The target is the abasic site processing protein from Gammaproteobacteria.

Target sequence: MCGRFTRDFTWQQVREFSHMLDLVVPAEDPAPAWNIAPTDPHPVIVAHGDGGLVQEMRWGLLPPWQKDTKLAFATINARLESVAEKPAFRGAWKQRRAIVPASGYYEWPVIDGKKRPHWIRLAESPVMLFGGVWETRSDGAGGSLLTYSIVTRAADPVIRPVHDRMPLILPPEVLQDWLHGDAEQAMAIAHAVPEPALVFHEVGAAVGNVRNQGAQLIEPLACPADGLFP

Starting nanobody, numbered sequentially along the chain: EVQLVESGGGLVQPGGSLTLSCAASGFTLSFYAMAWYRQAPGKKRELVAGIMKYGVTRYADSVKGRFTISRDNAKNSVYLQMNSLRAEDTAVYYCAASERGGTNKEKRFDYWGQGTLVTVSS

Structure prediction before any mutation:
Amino acid sequence: MCGRFTRDFTWQQVREFSHMLDLVVPAEDPAPAWNIAPTDPHPVIVAHGDGGLVQEMRWGLLPPWQKDTKLAFATINARLESVAEKPAFRGAWKQRRAIVPASGYYEWPVIDGKKRPHWIRLAESPVMLFGGVWETRSDGAGGSLLTYSIVTRAADPVIRPVHDRMPLILPPEVLQDWLHGDAEQAMAIAHAVPEPALVFHEVGAAVGNVRNQGAQLIEPLACPADGLFP
Amino acid sequence: EVQLVESGGGLVQPGGSLTLSCAASGFTLSFYAMAWYRQAPGKKRELVAGIMKYGVTRYADSVKGRFTISRDNAKNSVYLQMNSLRAEDTAVYYCAASERGGTNKEKRFDYWGQGTLVTVSS
Repeated sequence: MCGRFTRDFTWQQVREFSHMLDLVVPAEDPAPAWNIAPTDPHPVIVAHGDGGLVQEMRWGLLPPWQKDTKLAFATINARLESVAEKPAFRGAWKQRRAIVPASGYYEWPVIDGKKRPHWIRLAESPVMLFGGVWETRSDGAGGSLLTYSIVTRAADPVIRPVHDRMPLILPPEVLQDWLHGDAEQAMAIAHAVPEPALVFHEVGAAVGNVRNQGAQLIEPLACPADGLFP
Repeated sequence: EVQLVESGGGLVQPGGSLTLSCAASGFTLSFYAMAWYRQAPGKKRELVAGIMKYGVTRYADSVKGRFTISRDNAKNSVYLQMNSLRAEDTAVYYCAASERGGTNKEKRFDYWGQGTLVTVSS
């Protein structure tokens, strides 16, 4: 389950990586965040005109039937295997796919009976793009609440030592059709994208507490684990 | 110089089949999204089928189940197999290539062939 990730990028970096999408970005770069958790706000890319637009959203998609705004942990991720059919996601899958920009994400493999956090990122890019879905609803006060879920799939072999699931990571070549294609094309894209070139390292336990923040959270341990991980 | 050359058009009876070919030169086809468009007399040009760099295909609703787009990177060519042809399939068929990707937007296709005529008539 992808439940924590990082944001340490500029909009120039996002536009350069996503250059095949005509993307409208905010004037100011997002504040860095090294421990993004469910309910946290995050800039999310959605379809706009012939391209994309950044909108602030809350992590944890609210199903169409839910009348309150309380977090449902079951909807922070949407499994690719069922996203088109599950009632919480099928409407968003059809019409409201998203791209979630990140600098990396965390997973907690159990090694020697202990959860040991690892930070995972692309080897050659400061930006990675998760496939997502989003919803909109009334906030009860005349405005709108936007929420999103990260699409997950079975892990590639390089990630299996860390976790059996991973986020759907989108290369720049598919972004236009991911946002603007139909649901059938989006599913075909999700199965056809190449394995991303991921690397990871173990980090300190401080990231386990969602209140901890700062660039030090992604620093490798001074005495990293032996050859179990690349 | 980038060139796309269509071939395989002609006269065919309703219910018949044709295979269109598009040979690319001056670029490596595997780096591009490719599509077939068609334009009937007096009508706007419309997408028939598209194929992305990773092999993902897209079809117009009017041709789903009857037409198949495919690509042969070794021959630097893209094909359109047209089965169960109907009079309304009569059009000039164009091959197109997009470096930026996106098979659902005509304006994203940078290179176009001259077209090949398909006539479906009894």

Every structure and binding outcome here is computed rather than measured.

Round 1. How does M to N at binder position 52 affect predicted complex formation with the target?

Prediction: Complex formation is strongly disfavoured relative to the starting design, which remains the reference, the best design so far. In CDR2, M52 rests against target V174, D177 and I189, whereas the variant cannot be placed reliably. Short, polar asparagine probably suits this largely hydrophobic patch poorly.

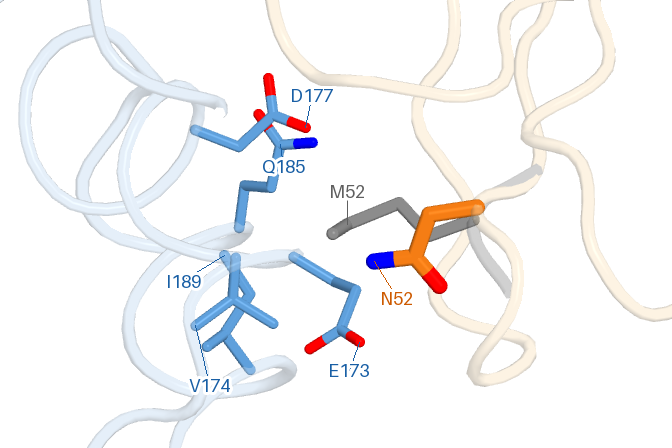
M to N at position 52, overlaid on the reference pose, with the old side chain gray, the new one orange and target residues including V174, D177 and I189 blue. Only one of the repeated predictions is pictured each time, with dashes for its possible hydrogen bonds; the text goes by what most predictions agree on, which may be fewer bonds.

Round 2. Is the variant with T to Q at position 103 predicted to be the better binder?

Prediction: No, far worse. The CDR3 residue T103 hydrogen bonds with target Q185 and makes a backbone hydrogen bond with target D177. Glutamine leaves the pose uncertain, perhaps because it is too long for this arrangement.

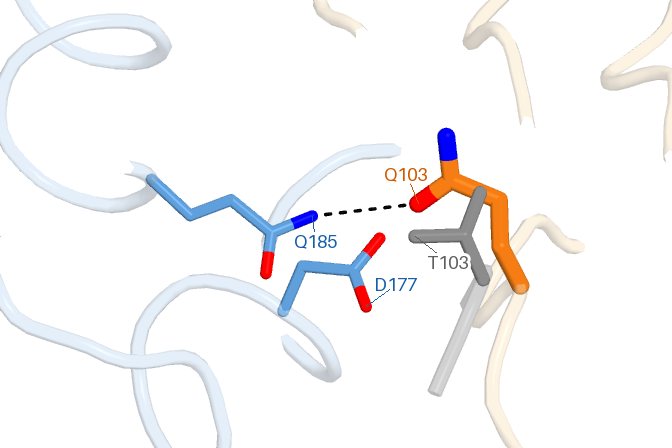
T to Q at position 103, beside target D177 and Q185.

Round 3. Do K to R at position 53 and E to D at position 99 together improve modelled binding?

Prediction: No, they cause a large regression. Binder K53 forms a salt bridge with target E173, while binder E99 only grazes target M20. Both charges are preserved, yet no dependable pose emerges, and neither mutation can be blamed alone.

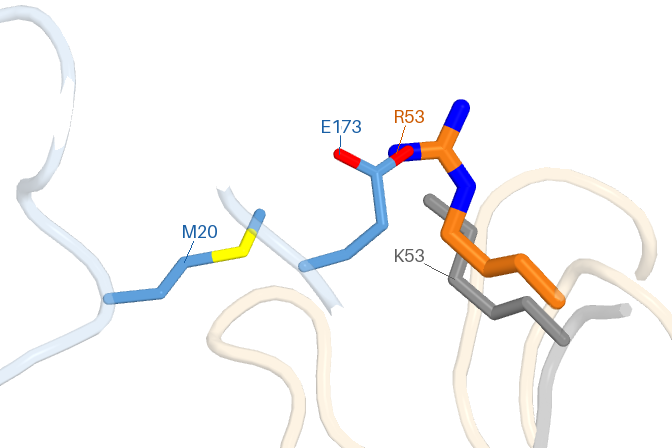
K to R at position 53, with target M20 and E173.

Round 4. How does predicted binding shift, if at all, with N to Y at position 104?

Prediction: It shifts sharply downward. Binder N104 lies at the edge of contact with target Q176, D177 and H180. The variant has no settled placement, suggesting little room for an aromatic ring beside this helix.

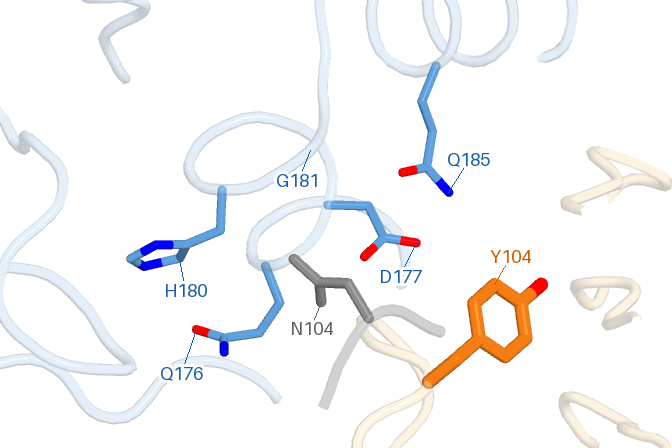
N to Y at position 104, near target Q176, D177 and H180.

Round 5. Does Y to W at position 54 gain or lose predicted affinity compared with the reference?

Prediction: It loses a great deal. Binder Y54 covers target P171, E173, V174, A192 and P194, and hydrogen bonds with E173. Tryptophan's larger ring system may not fit here, and the complex becomes uncertain.

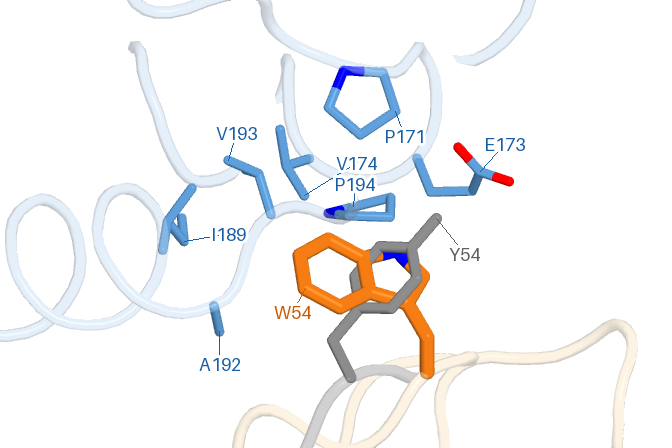
Y to W at position 54, among target P171, E173, V174, A192 and P194.

Round 6. What does R to K at position 108 do to predicted complex formation?

Prediction: Complex formation is disfavoured. Binder R108 hydrogen bonds to the backbone of target M20 and leans against target Q176. Lysine keeps the charge but lacks arginine's flat, branched hydrogen-bonding group, which may explain the unreliable pose.

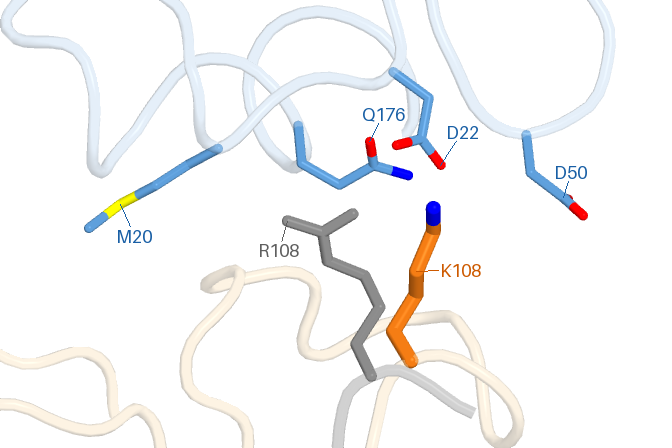
R to K at position 108, near target M20, D22 and Q176.

Round 7. Is the variant with R to L at position 100 and T to H at position 103 predicted to bind better?

Prediction: No, much worse, and without a trustworthy pose. In the reference, R100 brushes target M20 and D22, and T103 bonds with target D177 and Q185. Removing charge near D22 or crowding the helices could each contribute.

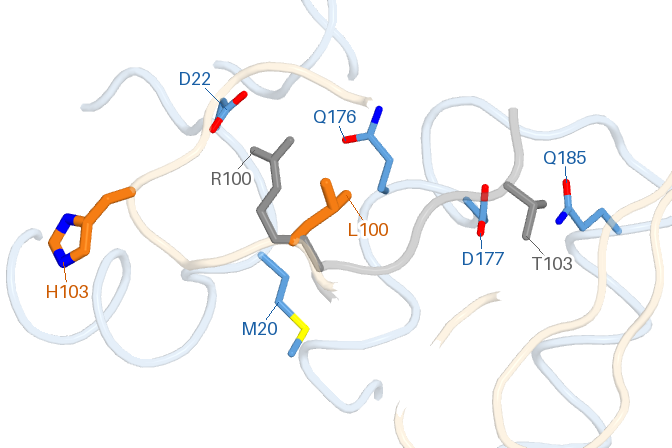
R to L at position 100 and T to H at position 103, overlaid on the reference pose near target M20, D22, D177 and Q185.

Round 8. Does R to K at position 58 represent an improvement in modelled binding?

Prediction: Yes, a large one, and this variant becomes the reference. In CDR2, R58 hydrogen bonds with target Q185, whereas K58 simply lies against it. Binder T103 and N104 both gain hydrogen bonding to target D177, so the slimmer lysine may let CDR3 settle more closely.

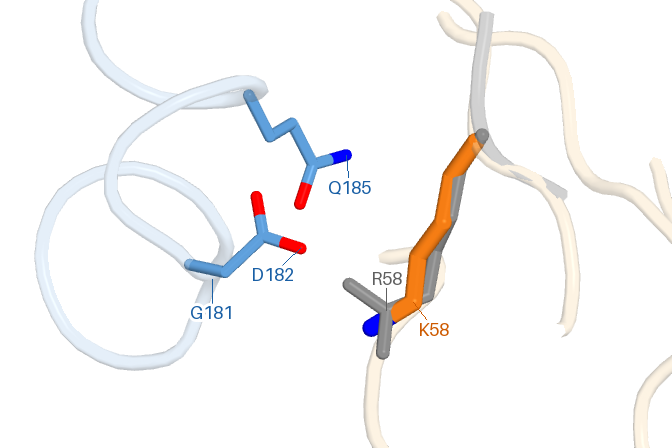
R to K at position 58, beside target G181, D182 and Q185.

Round 9. Can you tell me how predicted binding shifts, if at all, with F to K at position 31?

Prediction: It shifts upward, and K31 joins K58 in the reference. Neither side chain at this CDR1 position touches the target consistently, and binder Y54 loses its close packing against target E173. The contacts do not explain the gain.

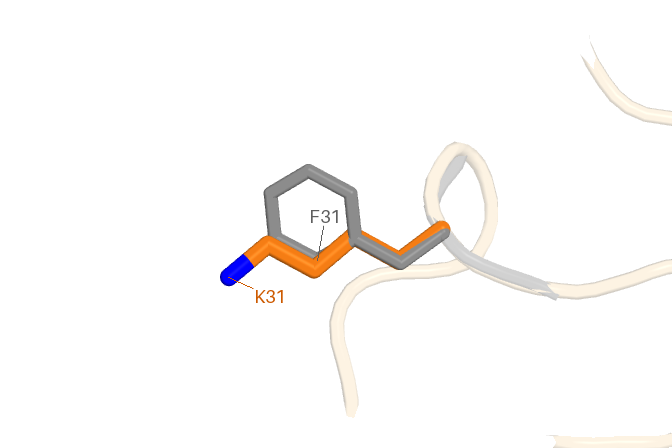
F to K at position 31, with no target residue near enough to draw.

Round 10. With K to F at position 58 and K to R at position 107, does the binder gain or lose predicted affinity?

Prediction: It loses heavily. Binder F58 reaches target D177 as well as Q185, and binder R107 keeps the salt bridge to target D50 while adding one to D22. However, binder T103 loses hydrogen bonds to target D177 and Q185, and binder N104 loses its backbone bond with D177. The ring may disturb that network, though its effect is not isolated.

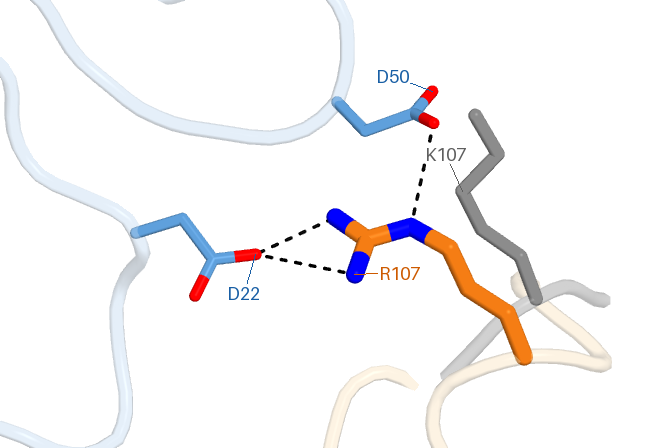
K to R at position 107, with target D22 and D50.

Round 11. How do K to D at position 53 and N to P at position 104 affect predicted complex formation?

Prediction: It is strongly disfavoured, with no reliable placement. Binder K53 pairs with target E173, which aspartate would tend to repel. Binder N104 now hydrogen bonds with target D177 and Q185 and contacts H180, while proline has no hydrogen bond donor. Either mutation could be responsible.

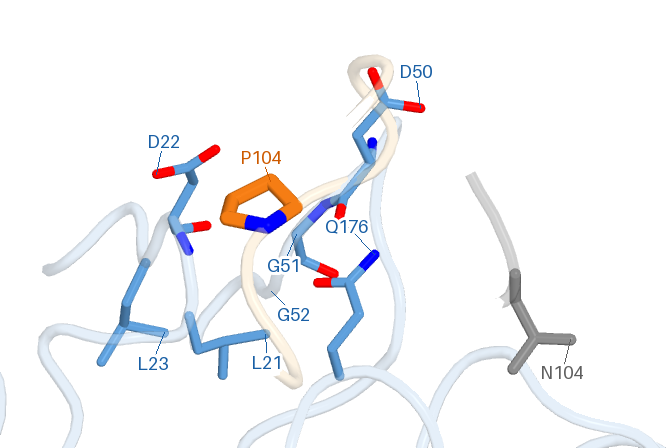
N to P at position 104, overlaid on the reference pose, with target D22, D50 and Q176.

Round 12. Is the variant with G to I at position 102 predicted to be the better binder?

Prediction: No, worse. Binder G102 only skims target Q176 and D177. I102 gains a backbone hydrogen bond with D177, but neighbouring N104 loses its bonds to that residue and its contact with target H180. A side chain here probably reshapes the loop.

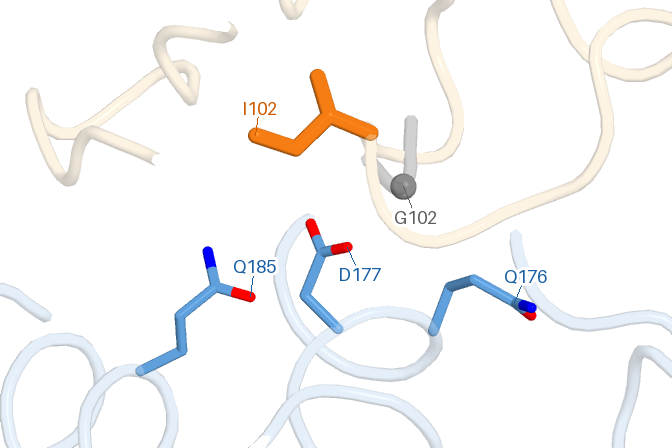
G to I at position 102, near target Q176, D177 and Q185.

Round 13. Do T to N at position 103 and K to T at position 105 improve modelled binding?

Prediction: No, they bring a regression. Binder N103 keeps only the backbone bond with target D177, and binder T105 gives up lysine's salt bridge to target D50 and contact with H180. New contacts, including a salt bridge from binder K58 to target D182, apparently fail to compensate.

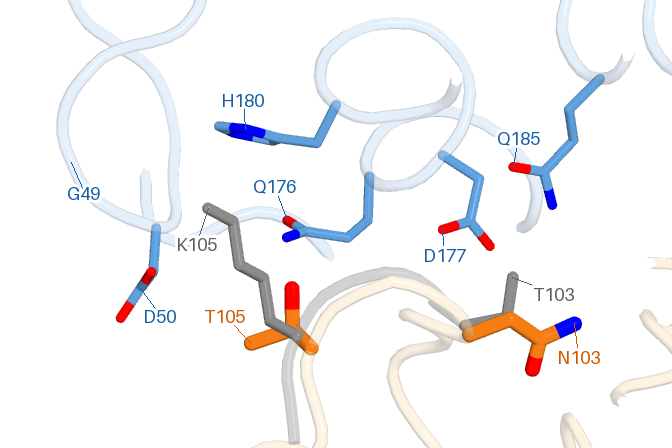
T to N at position 103 and K to T at position 105, with target D50, D177, H180 and Q185.

Round 14. How does predicted binding shift, if at all, with Y to L at position 54 and K to R at position 107?

Prediction: It shifts upward, and both mutations enter the reference. Binder L54 contacts target E173 and V174, giving up tyrosine's wider reach and hydrogen bond, while binder R107 keeps the salt bridge to target D50. Binder M52 gains contact with target Q185, but binder K53 and K105 lose their salt bridges and N104 its backbone bond. These changes do not readily explain the gain, and neither mutation earns the credit alone.

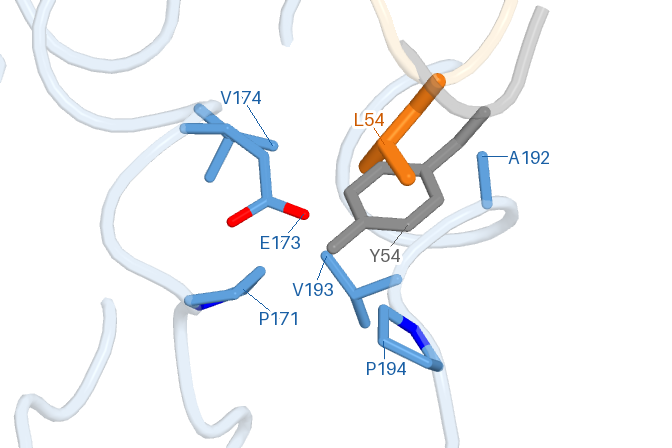
Y to L at position 54, among target P171, E173, V174, A192 and P194.

Round 15. Does G to R at position 102 gain or lose predicted affinity compared with the reference?

Prediction: It loses by a wide margin. Binder G102 makes only glancing contact with target Q176 and D177, and arginine leaves the pose unresolved. As with isoleucine, bulk or lost flexibility seems costly, even when the charge complements D177.

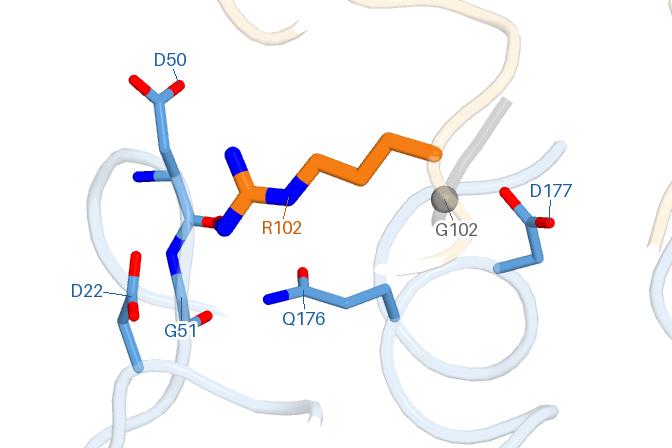
G to R at position 102, with target D22, D50, Q176 and D177.

Round 16. What do T to N at position 57 and T to Y at position 103 do to predicted complex formation?

Prediction: Complex formation is strongly disfavoured, and no convincing pose appears. Binder T57 scarcely meets target Q185, whereas binder T103 hydrogen bonds with target D177 and Q185. Crowding at position 103 would fit the earlier rounds, but position 57 may contribute.

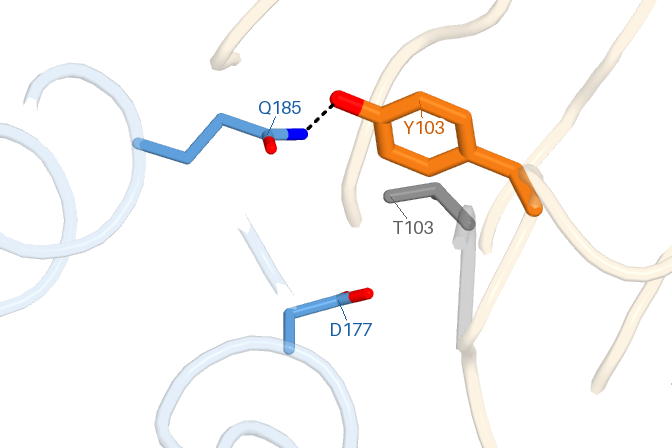
T to Y at position 103, beside target D177 and Q185.

Which design ranks highest overall?

Prediction: The round 14 variant, which is expected to bind far better than the start. It carries F to K at position 31, Y to L at position 54, R to K at position 58 and K to R at position 107.

Its sequence: EVQLVESGGGLVQPGGSLTLSCAASGFTLSKYAMAWYRQAPGKKRELVAGIMKLGVTKYADSVKGRFTISRDNAKNSVYLQMNSLRAEDTAVYYCAASERGGTNKERRFDYWGQGTLVTVSS

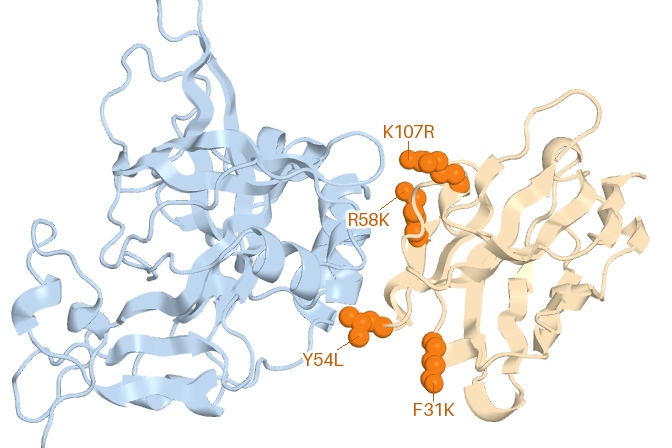
The whole final complex, with the target pale blue, the binder pale orange and side chains that differ from the start as orange spheres.

What does this target want from a binder?

Prediction: The models favour moderately sized hydrophobic side chains in CDR2, with M52, L54 and V56 covering the helical surface around target V174, A188 and I189. Lysine is preferred to arginine at binder position 58, beside target Q185. In CDR3, they favour glycine at 102, followed by the small polar T103 and N104, which hydrogen bond with target D177 and Q185.

Around this core, positive side chains meet the target's acids: binder R100 and R108 pair with target D22, binder R107 with target D50, and binder K64 with target E184. Lysine is also favoured at binder position 31, without steady contact.

The predictions argue against asparagine at binder position 52, tryptophan at 54, tyrosine at 104, lysine at 108 and bulky residues at 102. Every variant that replaces T103 also ranks lower, although only glutamine is tested alone.